Edits to a minibinder against an Hfq-related domain-containing protein

A phenylalanine on a strand of the target lies at the center of this binding site, among other aromatic and charged side chains and next to a helix. The target is an Hfq-related domain-containing protein from Acidobacteriota, possibly a single domain of it, and the binder has 88 residues. All structures and binding outcomes described here are computational estimates, and none has been measured.

Target sequence: MAGKISQAKAPDHTFQEVRYLQRLIDDQVPVRVRLSDDQEVEGMIEFYDARFIRLTRKGSPNLFLFKQDIKYLYEMP

Starting binder sequence: SAAIARLRAALDENTTDLEPLFREKMFNYIAAFYEYVIEEGLEFDSEEDVYESLLEFREEAIEYGLFSKRTLRRIARIFFSFLELLRQ

In silico complex, binder last:
Amino acid sequence: MAGKISQAKAPDHTFQEVRYLQRLIDDQVPVRVRLSDDQEVEGMIEFYDARFIRLTRKGSPNLFLFKQDIKYLYEMP
Amino acid sequence: SAAIARLRAALDENTTDLEPLFREKMFNYIAAFYEYVIEEGLEFDSEEDVYESLLEFREEAIEYGLFSKRTLRRIARIFFSFLELLRQ
Repeated sequence: MAGKISQAKAPDHTFQEVRYLQRLIDDQVPVRVRLSDDQEVEGMIEFYDARFIRLTRKGSPNLFLFKQDIKYLYEMP
Repeated sequence: SAAIARLRAALDENTTDLEPLFREKMFNYIAAFYEYVIEEGLEFDSEEDVYESLLEFREEAIEYGLFSKRTLRRIARIFFSFLELLRQ
């Protein structure tokens, strides 16, 4: 397998990630979000852009999270 | 412009339950959509027609963020009501 020489960004998977996120939003897939202080919050993504995620939560206040404070997020079973 | 100011007012009147930052995101989106509508010469007979056009527009509006279909339907309702007022 030929390796890439540069640290060129992988532009095509960025568009695929946007489509994936849009599907998570459209289908209201529950997610868990790990924050930079190691707290976890759970909810559904209602809005997503370059800086923010709006997370709606059942029985708890909705959160407007800075993406810079998110370590990772994943779909909940 | 006067149309954009009216659009802002319509959005604000219909989103008092939402956080200011989210309302700002919605306004940027609906304002961009208004410019798209004018540029393309689009006309709408119903809220559903607006919603369907918003679904097509979102492929060109990724920089404004990803919204749920529920929020886009709300935007469509606000936008159609705004258009009805302009026709008066």

The central phenylalanine is target F47. In the starting model, L21, F22 and K25 of the binder's second helix lie on the strand surface formed by target F47, F52 and F64. A binder loop containing L66, F67 and S68 runs alongside target E46 to Y48 and pairs with their backbone. Salt bridges join binder E19, K25, R58 and R70 to target R54, D49, D26 and E46, respectively. Each round edits the best design so far and is compared with it.

1. The edit is F to V at position 22, and predicted binding is weaker. Binder F22, in the second helix, rests against target F47, R54 and F64, whereas the valine variant cannot be placed on the target with confidence. Valine is hydrophobic but probably too short to span these side chains. The starting design is kept.

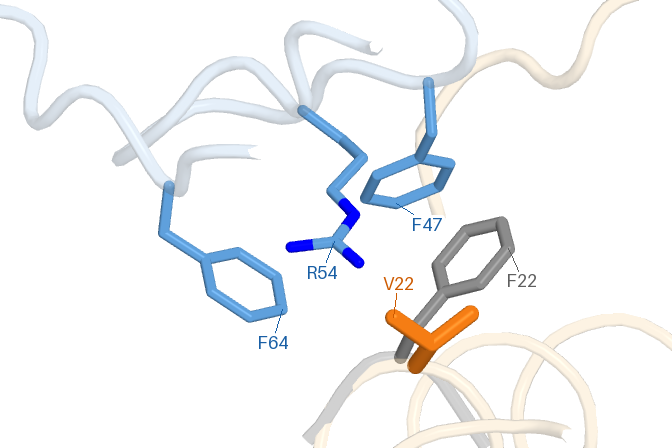
F to V at position 22 beside target F47, R54 and F64, with the old side chain gray, the new one orange and target residues blue. The close-ups each come from a single predicted structure, whose polar contacts are dashed; the description keeps to bonds found in a majority of the models.

2. F to G at position 22 is combined with S to N at position 68. The modelled interface deteriorates sharply, and no reliable pose emerges. Glycine removes the ring that covered target F47 and F64, while asparagine replaces a loop serine that hydrogen-bonds to target E46 through both backbone and side chain. Losing the ring is a plausible cause given round 1, but the effects cannot be separated, and neither edit is kept.

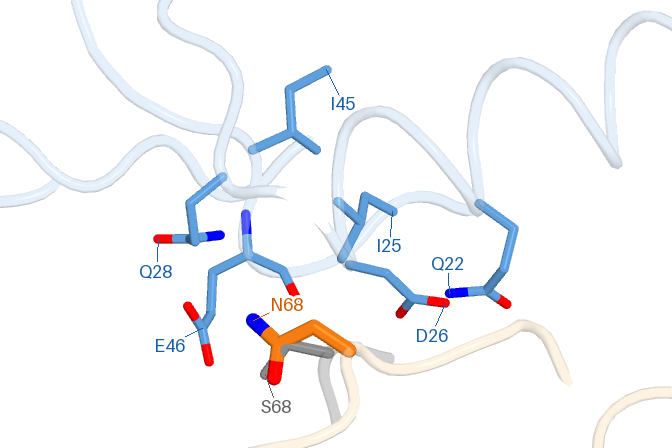
S to N at position 68, overlaid on the earlier pose, near target I25, Q28 and E46.

3. With R to Q at position 70, predicted binding is essentially unchanged. Binder R70, in the fourth helix, forms a salt bridge with target E46, and the glutamine has no consistent partner. Elsewhere, binder E19 gains contact with target F64. The bridge appears dispensable, perhaps because binder S68 and T71 also engage that glutamate. With no gain, the arginine stays.

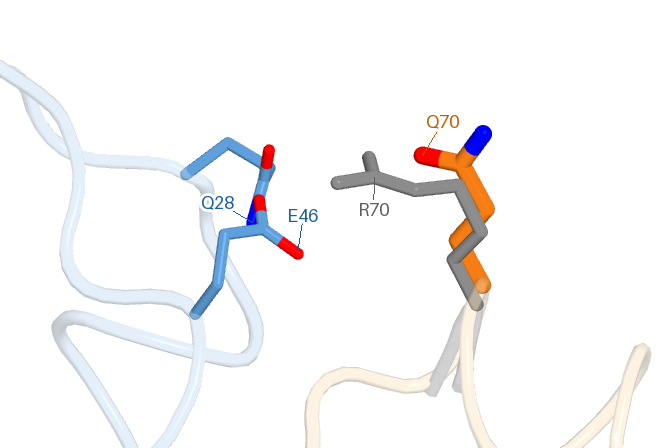
R to Q at position 70, with target Q28 and E46.

4. Changing E to S at position 19 makes predicted binding much weaker. Binder E19, in the loop before the second helix, pairs with target R54, and the serine variant has no dependable pose. A short, neutral hydroxyl is presumably a poor substitute for a carboxylate facing arginine, so this salt bridge seems to matter more than the one removed in round 3. The edit is dropped.

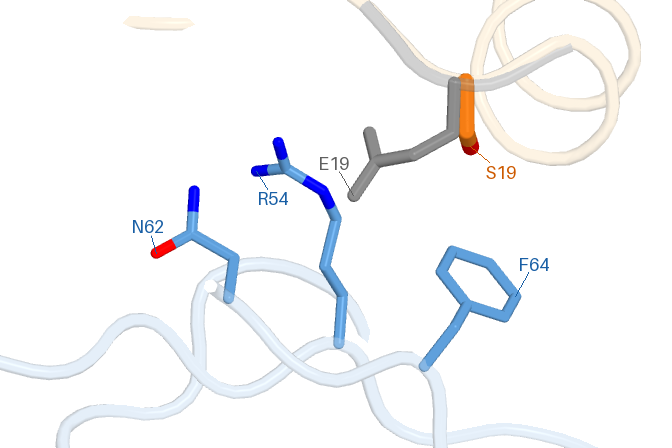
E to S at position 19, overlaid on the earlier pose, with target R54, N62 and F64.

5. This round tests F to Y at position 22, and the modelled interface deteriorates greatly. The placement of the binder becomes uncertain, although tyrosine adds only a hydroxyl to the ring that lay against target F47, R54 and F64. The space may have neither room nor a partner for that polar tip. With round 1, this suggests a need for both the size and the nonpolar character of phenylalanine, which is retained.

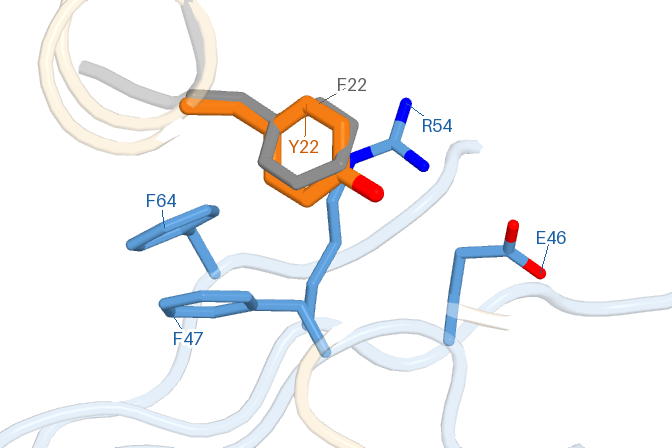
F to Y at position 22, overlaid on the earlier pose, among target E46, F47, R54 and F64.

6. S to Y at position 68 leaves predicted binding about level. The binder tyrosine preserves the backbone hydrogen bond to target E46 and trades the serine's side-chain bond for packing against target I25, Q28 and E46. The position evidently has room for a large residue, and the new packing may simply offset the lost bond. The starting design remains the best design so far.

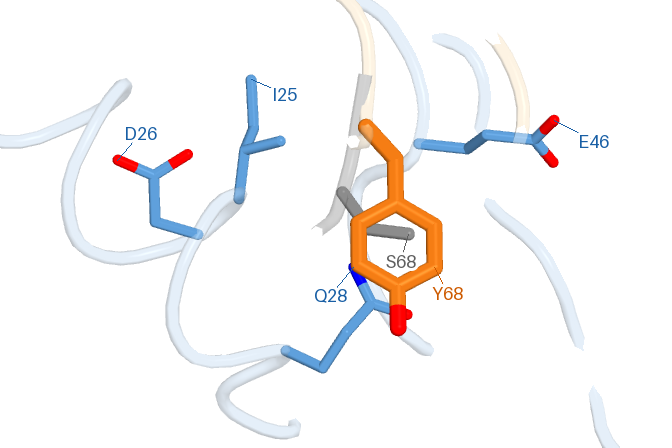
S to Y at position 68, with target I25, D26, Q28 and E46.

7. After E to D at position 19, the modelled interface improves. The binder aspartate forms the same salt bridge with target R54 as the glutamate did. Binder S68 now packs against target E46, while binder L66 loses contact with target L21 and I25. A shorter, less flexible acid may hold the charge pair more firmly, though the contacts do not establish this. D19 is carried forward.

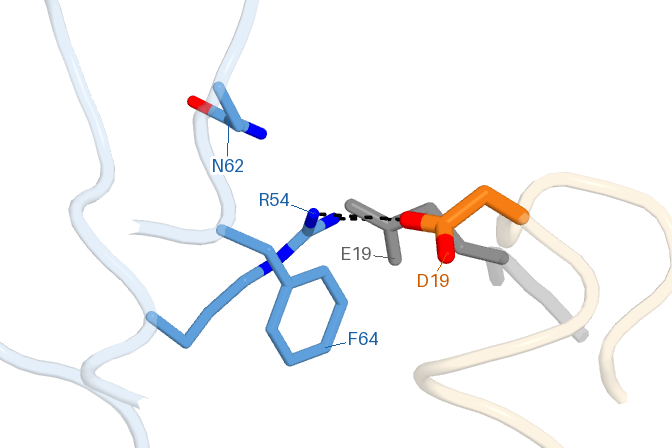
E to D at position 19, with target R54, N62 and F64.

8. The edit is G to I at position 65, and predicted binding is far weaker. This glycine in the binder loop only grazes target F47, Y48 and D49, yet with isoleucine the complex has no trustworthy pose. A side chain that branches next to the backbone may crowd the target strand or strain the loop just before it pairs with target Y48. Glycine stays.

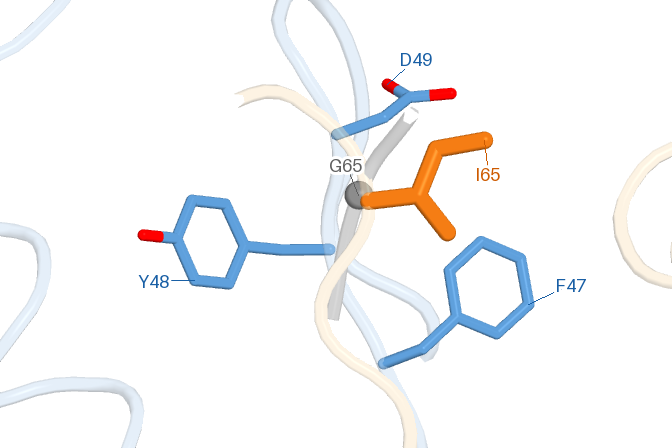
G to I at position 65, with target F47, Y48 and D49.

9. L to V at position 21 and F to Y at position 67 together make the modelled interface deteriorate severely. Binder L21 had rested on target F64 and binder F67 on target F47, and the variant gives no reliable arrangement. Valine shortens one hydrophobic contact and tyrosine adds polarity to the other. Either could be responsible, and both are discarded.

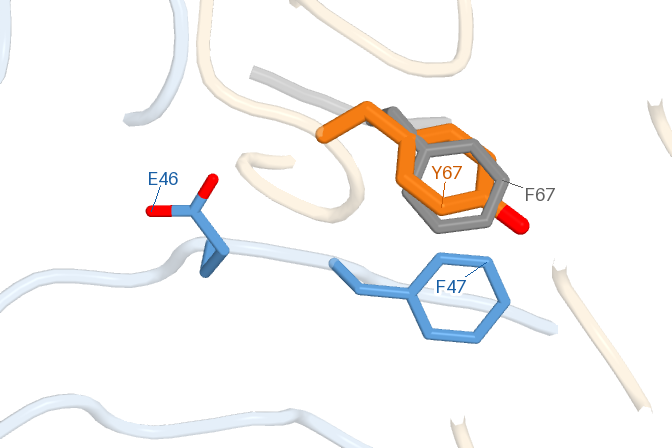
F to Y at position 67, overlaid on the earlier pose, with target E46 and F47.

10. This round pairs D to E at position 19 with T to E at position 71. Predicted binding is weaker. Binder E19 still bridges to target R54, but in the fourth helix a threonine that hydrogen-bonded to target E46 gives way to a like charge beside it. Binder S68 also stops packing against that glutamate. Repulsion is a likely contributor, but reversing the gain of round 7 could also explain the decline. Neither edit is kept.

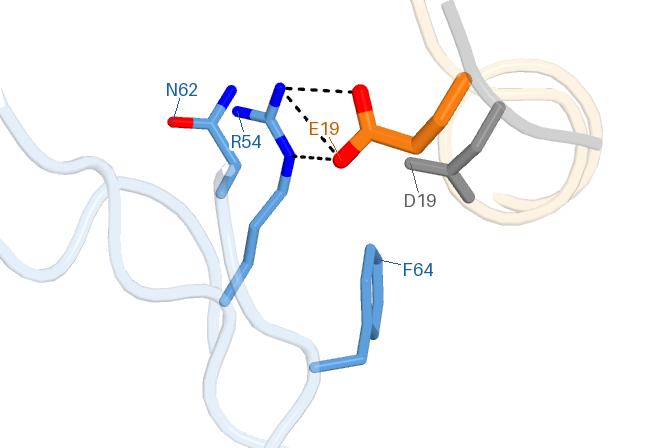
D to E at position 19, with target R54, N62 and F64.

11. With G to H at position 65, the modelled interface deteriorates. The histidine packs against target F47 and D49, which the glycine scarcely reached. Binder E59 gains a salt bridge to target R19 and a hydrogen bond to target Q22, and the backbone of binder I62 bonds to target Y48, while binder S68 loses its packing on target E46. These mostly added contacts do not explain the decline. Histidine is less damaging than isoleucine but is also set aside.

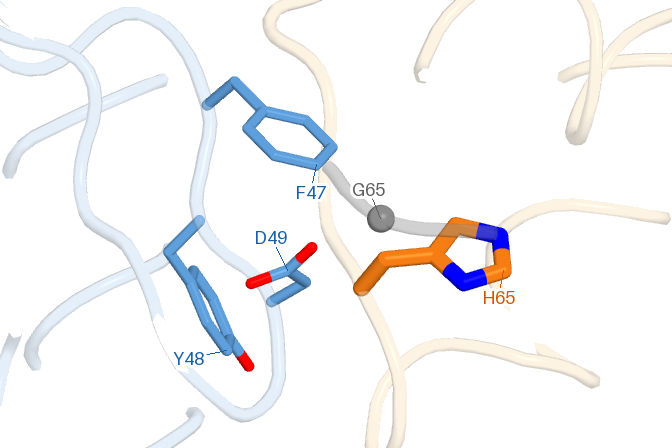
G to H at position 65, with target F47, Y48 and D49.

12. The edits are D to G at position 19 and F to S at position 67, and predicted binding becomes much weaker. The binder gives up both the acid facing target R54 and a ring lying on target F47, and its position can no longer be assigned with confidence. Round 4 suggests that losing the acid could suffice, so the serine's share is unknown. Both edits are dropped.

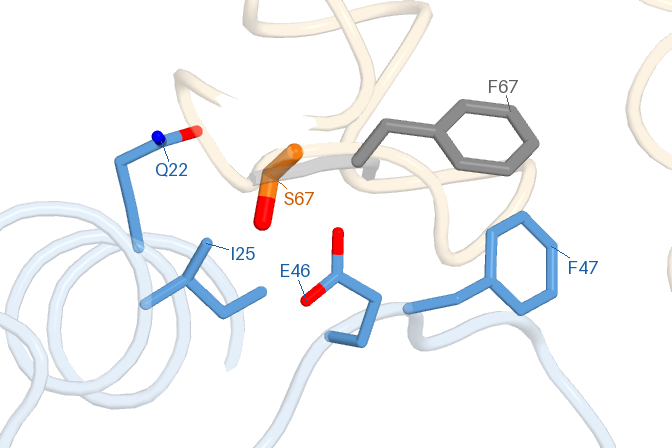
F to S at position 67, overlaid on the earlier pose, with target Q22, I25, E46 and F47.

13. Changing K to F at position 25 yields far weaker predicted binding. Binder K25, in the second helix, lays its hydrocarbon chain against target F47 and pairs its amine with target D49. The phenylalanine variant has no convincing pose. Despite the aromatic surroundings, a rigid, uncharged ring probably cannot fill both roles, and the lysine is kept.

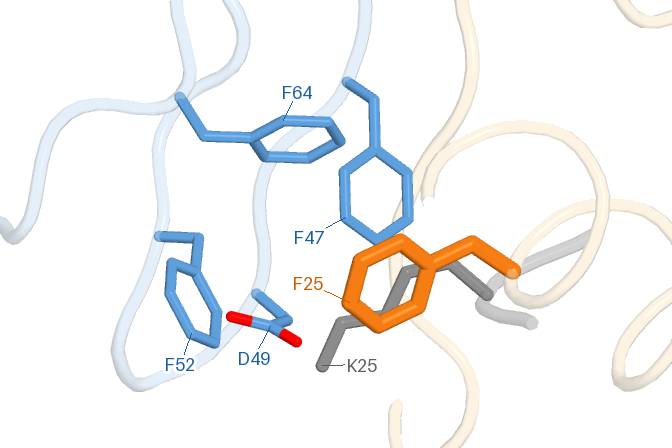
K to F at position 25, with target F47, D49, F52 and F64.

14. R to H at position 58 makes the modelled interface deteriorate. From the binder's third helix, the arginine reaches across target Q22 to a salt bridge with target D26, whereas histidine only brushes Q22. New backbone hydrogen bonds link binder F67 to target Q22 and binder K69 to target D26, but binder S68 loses its backbone pairing and packing with target E46. Histidine is likely too short and too weakly charged for the role, so R58 stays.

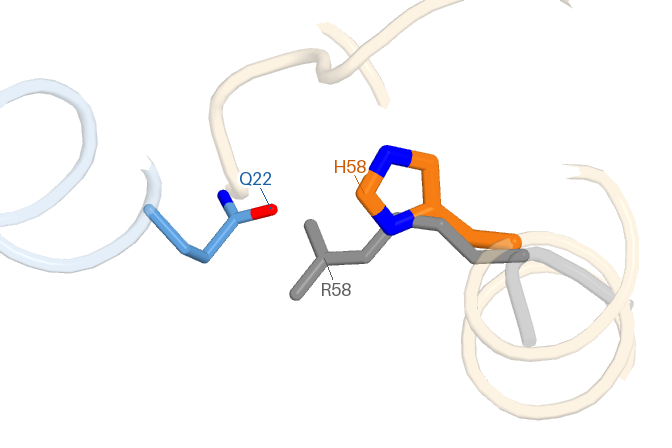
R to H at position 58 near target Q22, with the old binder overlaid on the new pose.

15. L to I at position 66 is tested with T to I at position 71, and predicted binding is much weaker. Binder L66 had packed against target Q22 and Y48 and paired with the Y48 backbone, while binder T71 had hydrogen-bonded to target E46. The variant's pose is unreliable. Branching near the backbone could disturb the loop, and isoleucine lacks the threonine hydroxyl, but neither effect is isolated. Both edits are discarded.

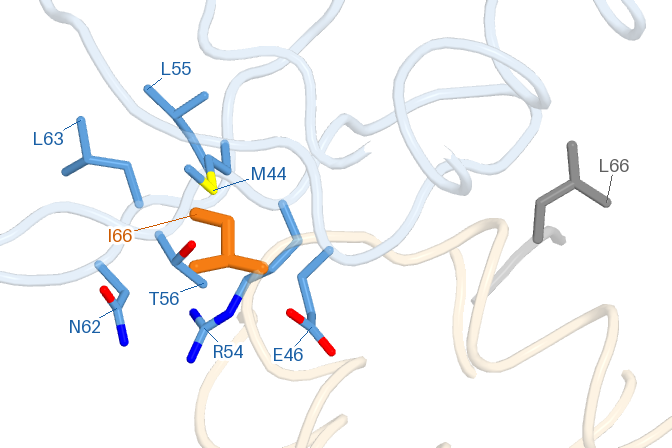
L to I at position 66, overlaid on the earlier pose, with target residues including M44, E46, R54 and N62.

16. This round combines G to M at position 65 with L to Y at position 66. The modelled interface improves, and the pose shifts. Binder M65 packs against target I5, F47 and D49, where glycine made little contact. Binder Y66 keeps the leucine's contacts, extends its packing to target I25 and D26, and hydrogen-bonds to target Q22 and D26. Binder K25 also reaches target F64, and binder I62 gains packing on target Q22 and a backbone hydrogen bond to target Y48. Tyrosine seems suited to this partly polar surface, and flexible methionine may fit more easily than isoleucine or histidine, but this round cannot divide the credit. Both edits are carried forward.

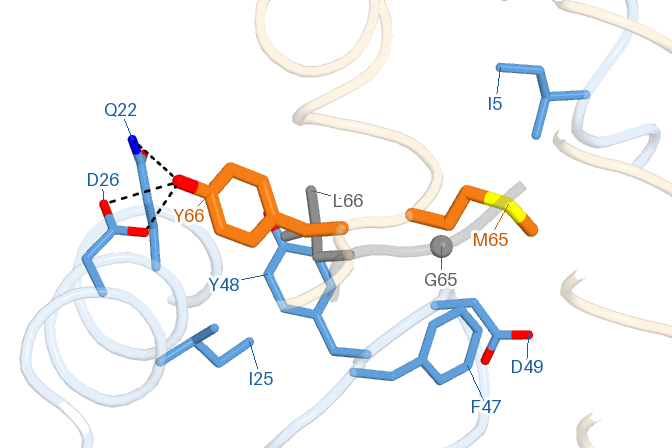
L to Y at position 66 and G to M at position 65, with target I5, Q22, I25, D26, F47, Y48 and D49.

17. With F to R at position 67, predicted binding is far weaker. The binder ring had lain against target F47, and the arginine variant cannot be positioned with confidence. Although target E46 is nearby, a charged side chain apparently cannot replace this nonpolar contact. This single edit shows the value of F67 more directly than rounds 9 and 12, and the phenylalanine stays.

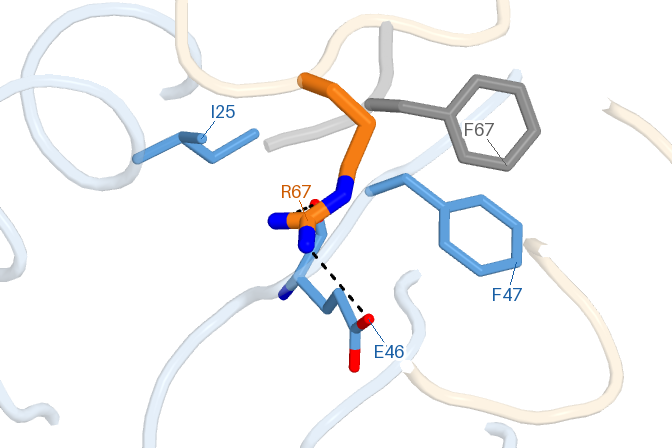
F to R at position 67, with target I25, E46 and F47.

18. The edit is E to D at position 63, and predicted binding is stronger. In the binder loop, the glutamate had packed against target F15, while the aspartate lies at the fringe of target D49 and A50. The pose shifts again, bringing binder Y64 onto target A50. Binder I62 loses its contacts with target Q22 and Y48, and binder M65 leaves target D49. The aspartate's own contacts do not explain the gain, which may come from how the loop settles. D63 joins the best design so far.

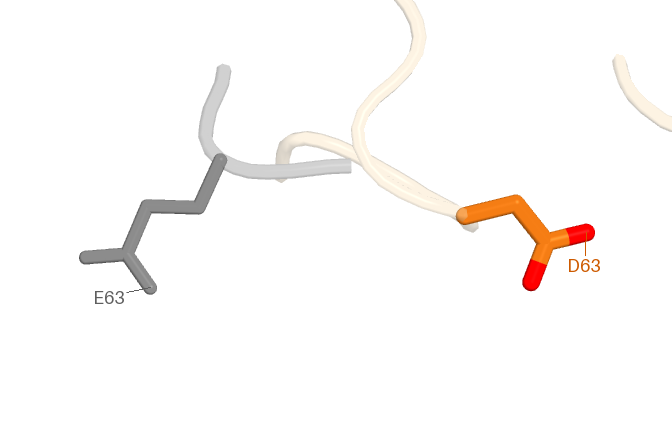
E to D at position 63, with the old binder overlaid on the new pose.

19. Y to L at position 66 causes the modelled interface to deteriorate sharply. Leucine retains packing against target Q22 and Y48 and the backbone pairing with Y48, but loses the packing on target I25 and D26 and the hydrogen bond to D26. Binder Y64 also leaves target A50. Because M65 is still present, this reversal isolates the tyrosine as important in this design, probably through its reach and its hydroxyl. Y66 is retained.

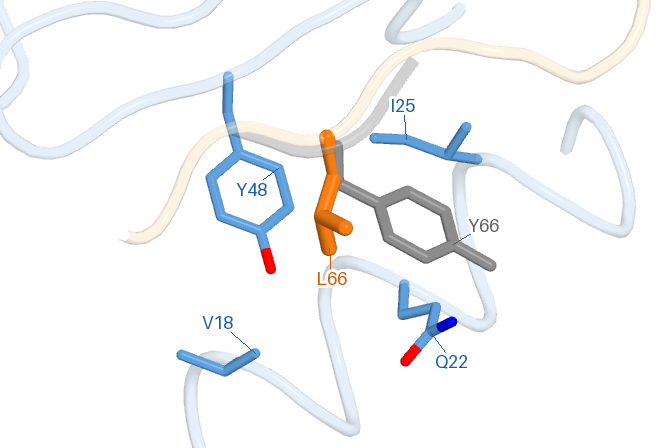
Y to L at position 66, with the old binder overlaid on the new pose, near target V18, Q22, I25 and Y48.

The best design overall comes from round 18. It differs from the start by E to D at positions 19 and 63, G to M at position 65 and L to Y at position 66. Its interface is modelled with confidence, and its predicted binding is far stronger than that of the starting design.

Final binder sequence: SAAIARLRAALDENTTDLDPLFREKMFNYIAAFYEYVIEEGLEFDSEEDVYESLLEFREEAIDYMYFSKRTLRRIARIFFSFLELLRQ

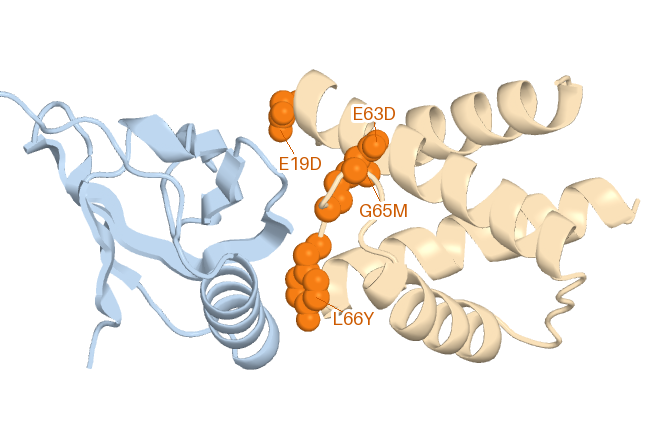
The final complex, with the target pale blue, the binder pale orange and side chains that differ from the start shown as orange spheres.

For this target, the predictions favor nonpolar cover over target F47 and F64, supplied by phenylalanines at binder positions 22 and 67 with L21 alongside. They favor charged partners around that patch: an acid at binder position 19 for target R54, preferably aspartate, lysine at 25 for target D49, and arginine at 58 for target D26. The binder loop is best kept paired with the backbone of target Y48 and E46 through positions 66 and 68, with tyrosine at 66 to cover target Q22 and I25 and hydrogen-bond to target D26. Aspartate is preferred to glutamate at binder position 63, and methionine is accepted at 65, though its own contribution is untested. Binder positions 68 and 70 show some latitude, tolerating tyrosine and glutamine, respectively.

The predictions argue against shrinking binder F22 or adding a hydroxyl to it, putting arginine at 67, placing isoleucine or histidine at 65, returning to leucine at 66, or giving up the charges at 19, 25 or 58. Replacing binder T71, particularly with an acid beside target E46, also looks unfavorable, although that evidence comes only from combined edits.